# Designing a nanobody against a Rhodoblastus HdeA/HdeB family chaperone

The target, an HdeA/HdeB family chaperone from Rhodoblastus: MKKTAICLALGLALAPTVSSAQLMIDTTKITCGEFVAMSPADADMVASWFSGWFNQKLGYTLVDLEAFHRNTANIAKYCAANPKDQLFGVVQAAVNQAVKKQ

The starting nanobody, numbered sequentially along its chain: QVQLVESGGGLVQAGGSLRLSCAASGSLSGLLLMGWYRQAPGKQRELVAVISSAGRTFYADSVEGRSTISSDNAKNTVYLQLSSLKPEDTAVYYCNAFILRVGPTREFYDYWGQGTQVTVSS

Backbone model:
């Protein structure tokens, strides 16, 4: 029986047979390919984590939710074209450019 | 260990449409993205469209609004529908699969088909 490549990428490893290794994510090692292959819920969680991480470093406590969603979509589009890139570095570069414009 | 076979290319008049198909076989565990790239004479290969294993789709600006990528999971096949074709769409179109294999280390693999020629006459 042939299940598609999409079935082989199912996150069932997060469901009934999840090991402790699958519950831990090193955010510095998430690649762009993995980010765009996440479910929408998981992608939003990862994006929210990075938003909090960089906002804390910048001393910001207010989040513009429209900008957050727009920036997340732009990063995802970049990531689809650059699947080998490390997501942390992509977000860092975007933050650096945003700070530089201020 | 992954084989990608493209089909559906050919000669078409400007304003016409084509549907490209890419059938994948072999060891597809860890597949993250499938998609289409193209290379016109004298240019670098460029992204056209990709679909992720979660079903998210992404398009290059040059084909947005004129293309649709989709998948048929039962056949391990990805399709690219191109419409309103222009002479500048003339290129060899390559199917790509991007796979993550997790073992002692995380290993990423790109697999490419041999390409299918699309020629758009004016």
């Amino acid at each position: 029986m042939k299940k598609t490549a999409i079935c082989l990428a199912l996150g069932l490893a997060l469901a009934p047979t999840v090991s402790s290794a699958q519950l831990m994510i090193d955010t510095t090692k998430i690649t762009c390919g993995e980010f765009v292959a996440m479910s929408p819920a998981d992608a939003d969680m990862v994006a929210s984590w990075f938003s909090g991480w960089f906002n804390q470093k910048l001393g910001y406590t207010l989040v513009d939710l429209e900008a957050f969603h727009r920036n997340t979509a732009n990063i995802a589009k970049y990531c689809a074209a650059n699947p080998k890139d490390q997501l942390f570095g992509v977000v860092q570069a975007a933050v650096n450019q945003a700070v530089k414009k201020q | 260990q992954v084989q990608l076979v493209e089909s559906g290319g050919g000669l078409v008049q400007a304003g016409g449409s084509l549907r490209l198909s890419c059938a994948a076989s072999g060891s597809l565990s860890g597949l993250l993205l499938m998609g289409w790239y193209r290379q016109a004479p004298g240019k670098q290969r460029e992204l056209v469209a990709v679909i992720s294993s979660a079903g998210r789709t992404f398009y290059a600006d040059s084909v947005e609004g004129r293309s649709t990528i989709s998948s048929d999971n039962a056949k391990n096949t990805v399709y690219l529908q191109l419409s309103s074709l222009k002479p500048e769409d003339t290129a060899v179109y390559y199917c790509n699969a991007f796979i993550l294999r997790v073992g002692p280390t995380r290993e990423f693999y790109d697999y490419w088909g041999q390409g299918t020629q699309v020629t758009v006459s004016s």

All structures and binding effects here are predicted by computation, not measured in a laboratory.

## Round 1

Problem: The binder's Leu32, in CDR1, rests against the target's Gly33, Glu34 and Ala37, while its Tyr59, in CDR2, grazes the target's Lys77. Do Leu32→Tyr and Tyr59→His weaken or strengthen the grip?

Solution: Neither; the predicted grip is essentially unchanged, and the starting design stays. Tyr32 only brushes the target's Ala37, but the binder shifts so that its Leu31 and Ser53 engage that residue, perhaps compensating.

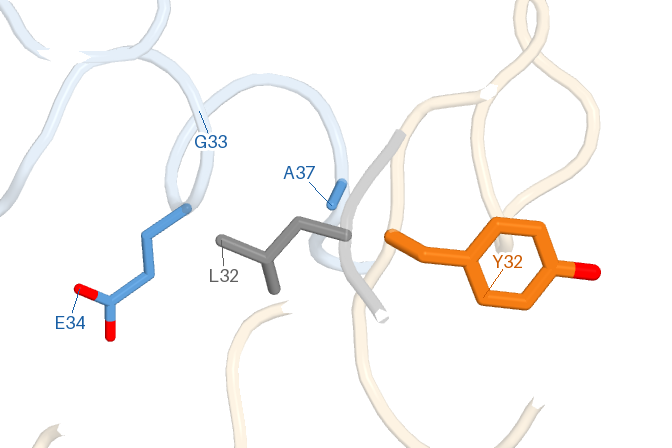
Leu32→Tyr beside the target's Gly33, Glu34 and Ala37, with the old side chain gray, the new one orange and target residues blue. Only one of the repeated predictions is pictured each time, with dashes for its possible hydrogen bonds; the text follows the consensus of the predictions, so the two can differ.

## Round 2

Problem: The binder's Phe108, in CDR3, lies against the target's Thr31. Is Phe108→Glu a downgrade?

Solution: Yes, a large predicted downgrade, and it is discarded. The model cannot place the variant reliably. A charged carboxylate is probably a poor substitute for a broad nonpolar ring here.

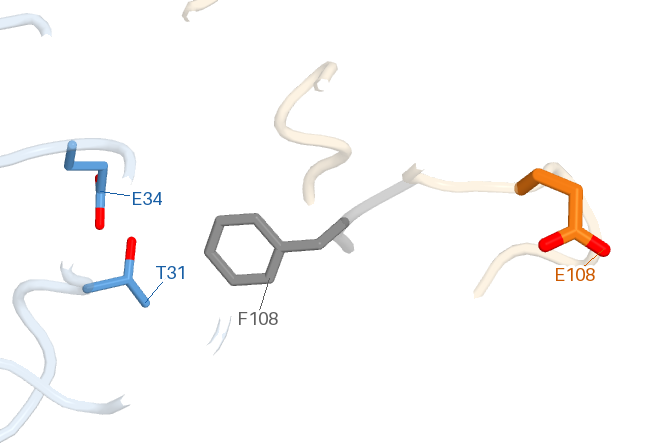
Phe108→Glu, overlaid on the earlier pose, with the target's Thr31 and Glu34.

## Round 3

Problem: In CDR1, Gly30 has no stable target contact, while Leu32 covers the target's Gly33, Glu34 and Ala37. What happens to binding with Gly30→Ser and Leu32→Ala?

Solution: Predicted binding decreases, so neither is kept. The pose becomes uncertain. Alanine may be too short to cover this patch, though losing the flexible glycine could also matter.

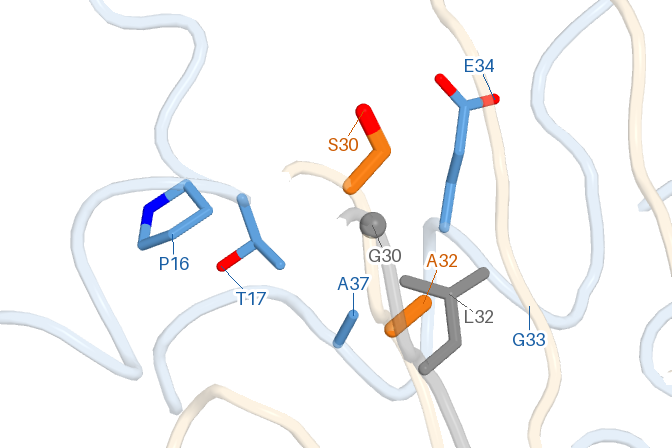
Leu32→Ala and Gly30→Ser, with target residues including Gly33, Glu34 and Ala37.

## Round 4

Problem: Phe58, in CDR2, contacts the target's Val36, Ala76, Lys77 and Ala80. Phe98, in CDR3, contacts the target's Gly33, Pro83 and Lys84. Which way would Phe58→Tyr and Phe98→Asp move binding?

Solution: Sharply downward, the model predicts, and both are dropped. No dependable pose emerges. Each substitution brings polar atoms to a largely nonpolar contact, so either could be responsible.

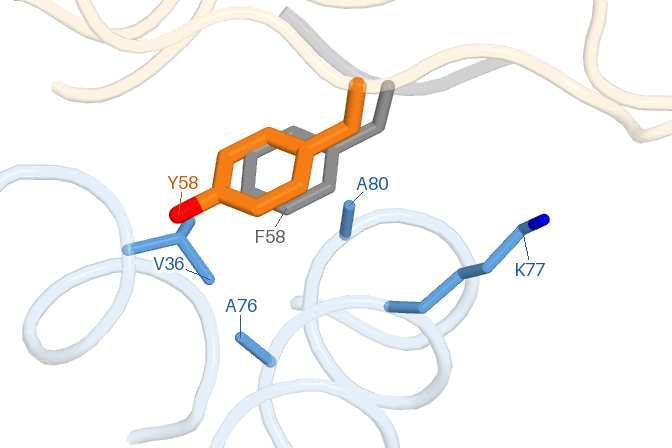
Phe58→Tyr among the target's Val36, Ala76, Lys77 and Ala80.

## Round 5

Problem: In CDR2, Ser53 lightly touches the target's Ala37, and Tyr59 the target's Lys77. Is complex formation favored or disfavored by Ser53→His and Tyr59→Lys?

Solution: Disfavored in the prediction, so the starting design remains. The binder's placement is uncertain, and such faint original contacts do little to explain the loss.

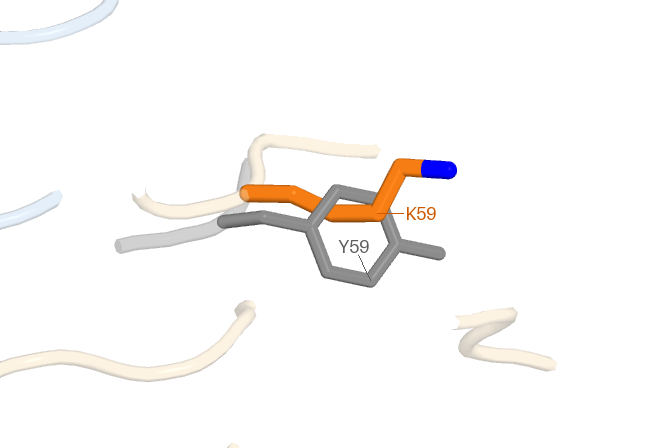
Tyr59→Lys, with no target residue close enough to be drawn.

## Round 6

Problem: The binder's Leu33, in CDR1, sits against the target's Val36 and Pro83. Does Leu33→Met weaken or strengthen the grip?

Solution: It strengthens the predicted grip, giving a new best design so far. Met33 keeps both contacts and also reaches the target's Gly33, while the binder's Arg56 gains a hydrogen bond to the backbone of the target's Phe35. A longer, unbranched side chain probably adapts better to this nonpolar surface.

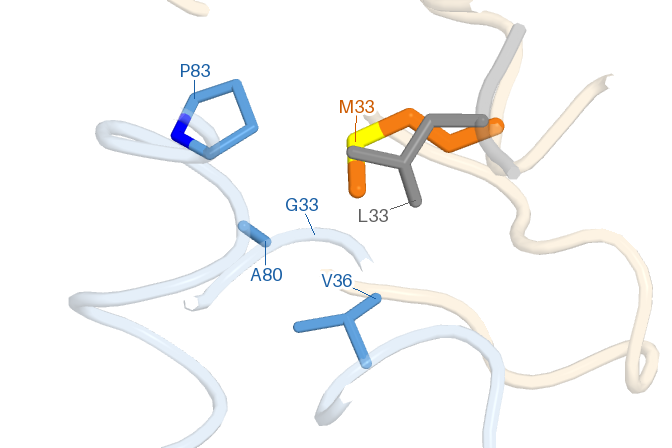
Leu33→Met with the target's Gly33, Val36, Ala80 and Pro83.

## Round 7

Problem: In CDR2, Ser52 hydrogen-bonds to the backbone of the target's Val36, and Tyr59 now bonds through its own backbone to the target's Lys77. Are Ser52→Gly and Tyr59→His a downgrade from the best design so far?

Solution: No, a predicted upgrade, and both are carried forward. His59 keeps the backbone bond, while Gly52 only skims the target's Val36 and Ala37. The binder's Ala54 gains contact with the target's Ser39, and its Arg56 meets the target's Pro40 and bonds to the Met38 backbone. The binder's Met33 and Phe58 lose the target's Gly33 and Lys77, respectively. Glycine may let the loop settle closer, although its effect is not isolated.

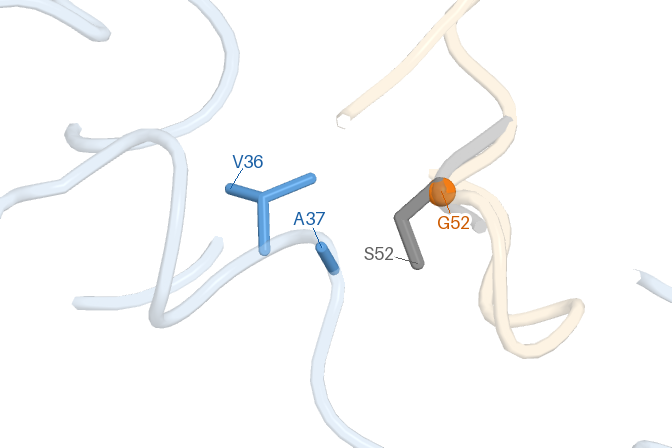
Ser52→Gly near the target's Val36 and Ala37, with the old binder overlaid on the new pose.

## Round 8

Problem: Ala54, in CDR2, shares a backbone hydrogen bond with the target's Ala37 and touches its Ser39. Arg106, in CDR3, forms a salt bridge with the target's Glu34. What happens to binding with Ala54→Ser and Arg106→Ser?

Solution: Computed binding decreases, and the pair is set aside. In a shifted pose, Ser54 bonds to the backbone of the target's Ala37 and Met38, but Ser106 makes no lasting contact. The missing salt bridge is a plausible cause.

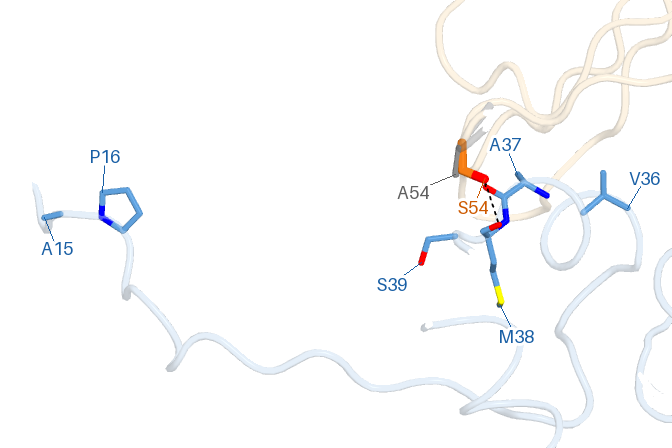
Ala54→Ser, with target residues including Ala37, Met38 and Ser39.

## Round 9

Problem: The binder's Arg106 still pairs with the target's Glu34. If the best design so far acquires Arg106→Tyr alone, which way does binding move?

Solution: Steeply downward in the prediction, so arginine stays. The model finds no convincing pose. Tyrosine, like serine, is uncharged, which suggests that this site needs a positive partner for the glutamate.

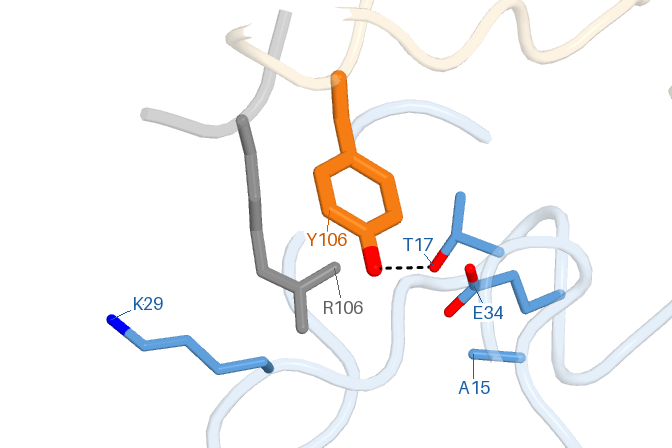
Arg106→Tyr, with target residues including Lys29 and Glu34.

## Round 10

Problem: In CDR2, Arg56 bonds to the backbone of the target's Phe35 and Met38 and leans on its Pro40. The binder's Phe58 covers the target's Val36, Ala76 and Ala80. Do Arg56→Thr and Phe58→Trp favor or disfavor the complex?

Solution: They are predicted to disfavor it strongly and are not kept. Trp58 retains the ring's contacts and adds the target's Lys77, but the binder's His59 loses its bond to that lysine. Thr56 makes neither of arginine's hydrogen bonds. Threonine is probably too short, and tryptophan may be too bulky.

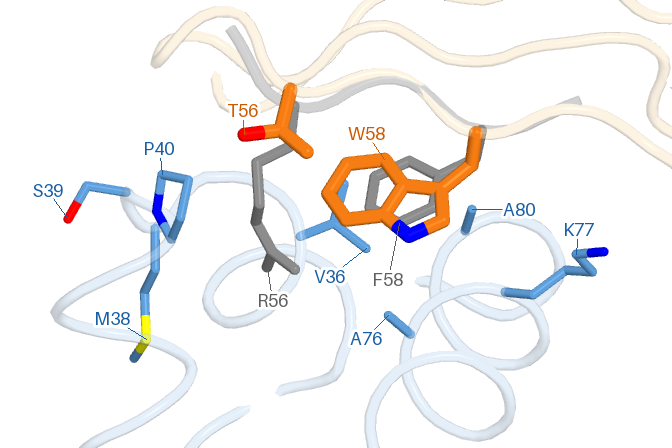
Phe58→Trp and Arg56→Thr, with target residues including Val36, Met38, Pro40, Ala76 and Ala80.

## Round 11

Problem: The binder's Leu32 contacts the target's Gly33, Glu34 and Ala37, and its Phe108 now touches the target's Thr31 and Lys84. Do Leu32→Phe and Phe108→Lys weaken or strengthen the grip?

Solution: They greatly weaken the predicted grip and are discarded. No reliable pose is found. Since a ring at binder position 32 was tolerated in round 1, suspicion falls more on Lys108, which again replaces an aromatic surface with a charge.

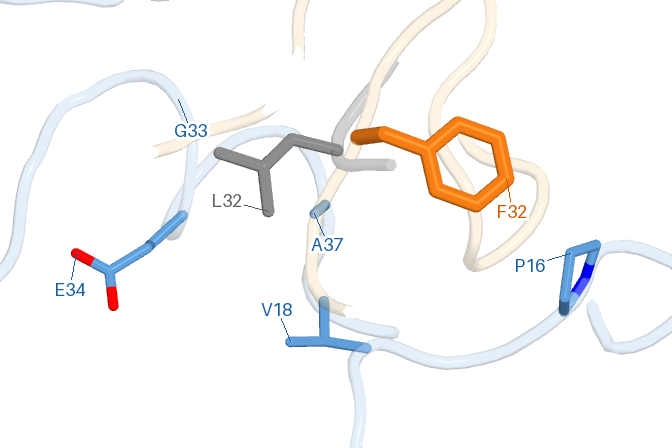
Leu32→Phe, overlaid on the earlier pose, with target residues including Gly33, Glu34 and Ala37.

## Round 12

Problem: With the binder's Phe108 touching the target's Lys84 as well as Thr31, is Phe108→Glu a downgrade from the best design so far?

Solution: Yes, again a large predicted downgrade, so phenylalanine stays. The pose is unresolved. Glutamate could in principle pair with the lysine, but that apparently cannot replace the ring's packing.

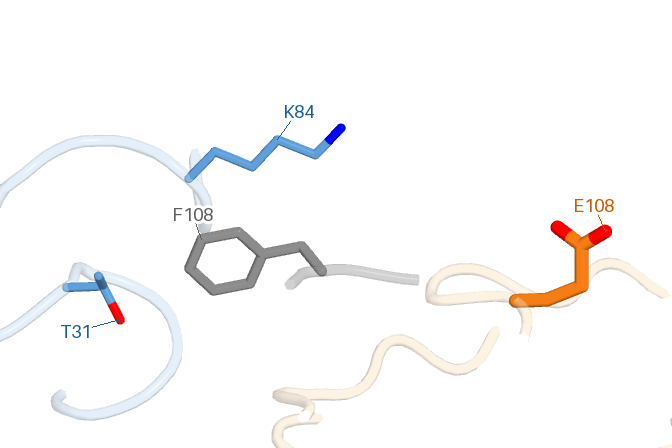
Phe108→Glu, overlaid on the earlier pose, with the target's Thr31 and Lys84.

## Round 13

Problem: In CDR2, Gly55 has no consistent target contact, and His59 bonds through its backbone to the target's Lys77. What happens to binding with Gly55→Leu and His59→Tyr?

Solution: Predicted binding stays about level, and neither is adopted. Leu55 finds no steady partner, Tyr59 keeps the bond, and the binder's Arg56 adds contact with the target's Ser39. A backbone bond can plausibly be made equally well with either ring.

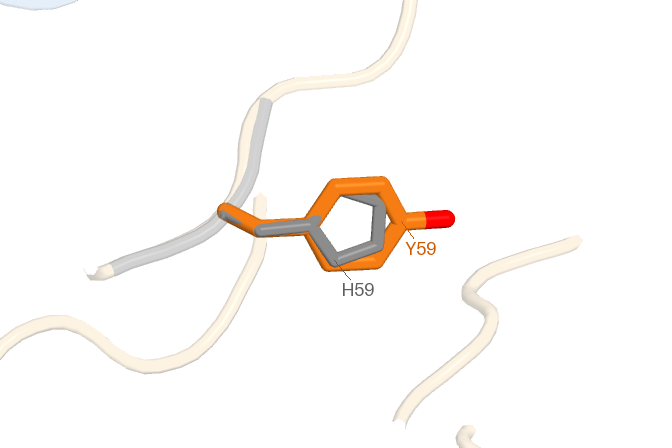
His59→Tyr, with no target residue near enough to be drawn.

## Round 14

Problem: In CDR3, Phe98 rests on the target's Pro83 and Lys84, while Gly103 makes no stable contact. Which way would Phe98→Leu and Gly103→Arg move binding?

Solution: Upward, the model predicts, and both join the best design so far. Leu98 retains only the target's Pro83, and Arg103 has no steady partner. The contacts do not explain the gain, and neither substitution can be credited alone.

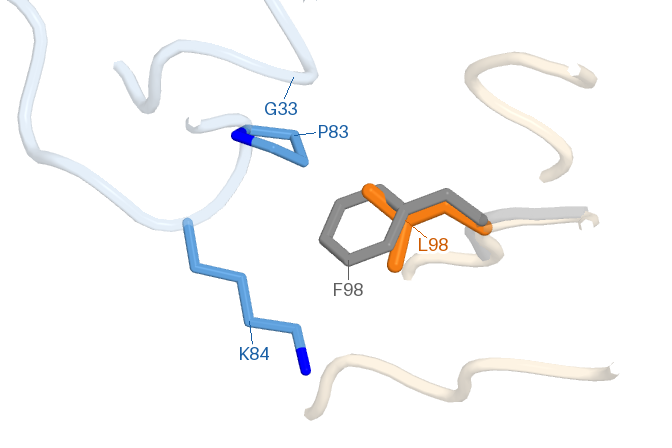
Phe98→Leu with the target's Gly33, Pro83 and Lys84.

## Round 15

Problem: The binder's Phe58 spans the target's Val36, Ala76 and Ala80, and its Phe108 meets the target's Thr31 and Lys84. Is complex formation favored or disfavored by Phe58→Ala and Phe108→Val?

Solution: Heavily disfavored in the prediction, so both rings stay. Ala58 reaches only the target's Ala80, and Val108 only its Thr31. As the pose shifts, the binder's Met33 and Arg56 gain contacts, but its Ala54 lets go and Arg56 loses its bond to the target's Phe35. Small nonpolar side chains probably leave too much surface uncovered.

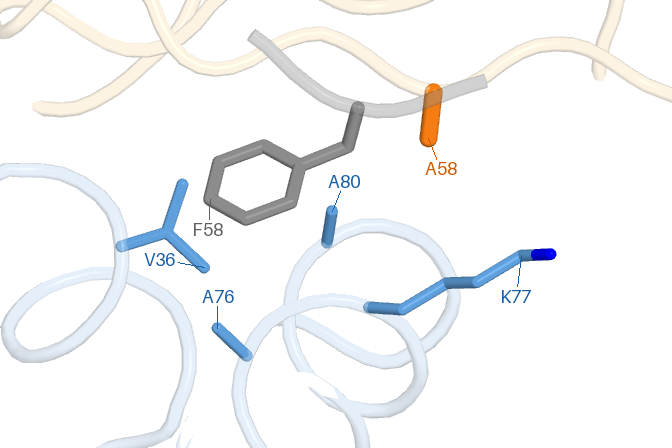
Phe58→Ala with the target's Val36, Ala76, Lys77 and Ala80.

## Round 16

Problem: The binder's His59 bonds through its backbone to the target's Lys77, and its Phe108 lies against the target's Thr31 and Lys84. Do His59→Ile and Phe108→Glu weaken or strengthen the grip?

Solution: The predicted grip weakens greatly, and neither is kept. The model cannot settle on a pose. Glu108 alone did comparable damage in earlier designs, so this says little about isoleucine.

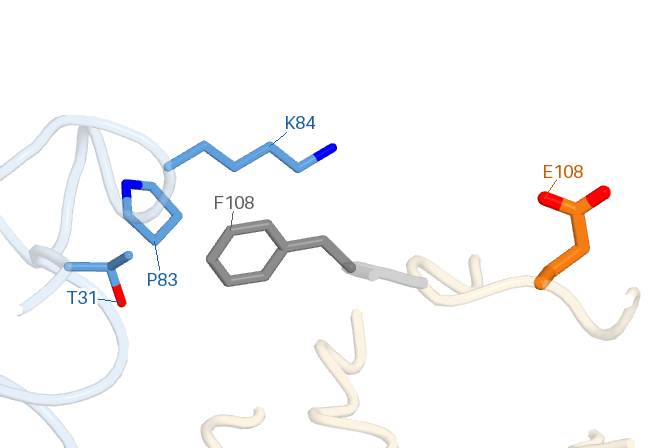
Phe108→Glu, overlaid on the earlier pose, with the target's Thr31, Pro83 and Lys84.

## The final design and what the target wants

The best design overall comes from round 14 and carries Leu33→Met, Ser52→Gly, Tyr59→His, Phe98→Leu and Gly103→Arg. It is predicted to bind far better than the start, with a confidently modelled interface.

Final sequence: QVQLVESGGGLVQAGGSLRLSCAASGSLSGLLMMGWYRQAPGKQRELVAVIGSAGRTFHADSVEGRSTISSDNAKNTVYLQLSSLKPEDTAVYYCNALILRVRPTREFYDYWGQGTQVTVSS

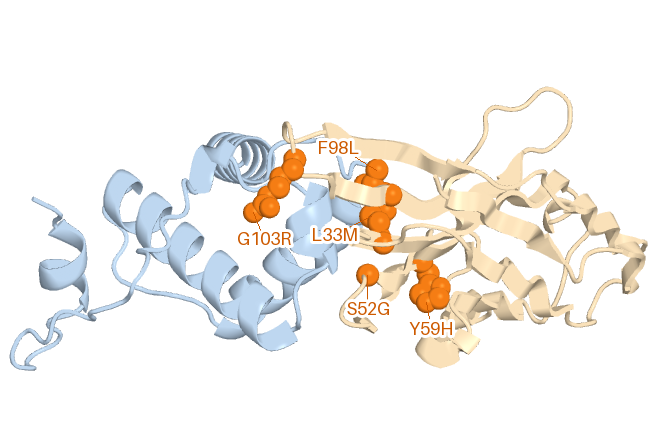
The final complex, with the target pale blue, the binder pale orange and the side chains that differ from the start as orange spheres.

The predictions favor nonpolar side chains over the target's helical surface around Val36, Ala37, Ala76 and Ala80, and over the neighboring Pro83. The binder supplies Leu32, Met33, Val50, Phe58 and Leu98, with Met33 the only gain traced to a single substitution. In CDR2, the favored arrangement has Gly52, with Ala54 and the long Arg56 hydrogen-bonding to the target's backbone between Phe35 and Met38. Binder position 59 accepts histidine or tyrosine.

Opposite charges complete the modelled interface. The binder's Arg106 pairs with the target's Glu34, its Asp61 and Glu64 with the target's Lys77, and its Asp110 with the target's Lys84, although only the first pairing was probed.

Above all, the predictions favor keeping the binder's Phe108 against the target's Thr31 and Lys84, and a positive charge at binder position 106. They argue against glutamate at 108 and, less firmly because these substitutions came in pairs, against lysine or valine there, shrinking Leu32 or Arg56, placing a charge at 98, or replacing Phe58.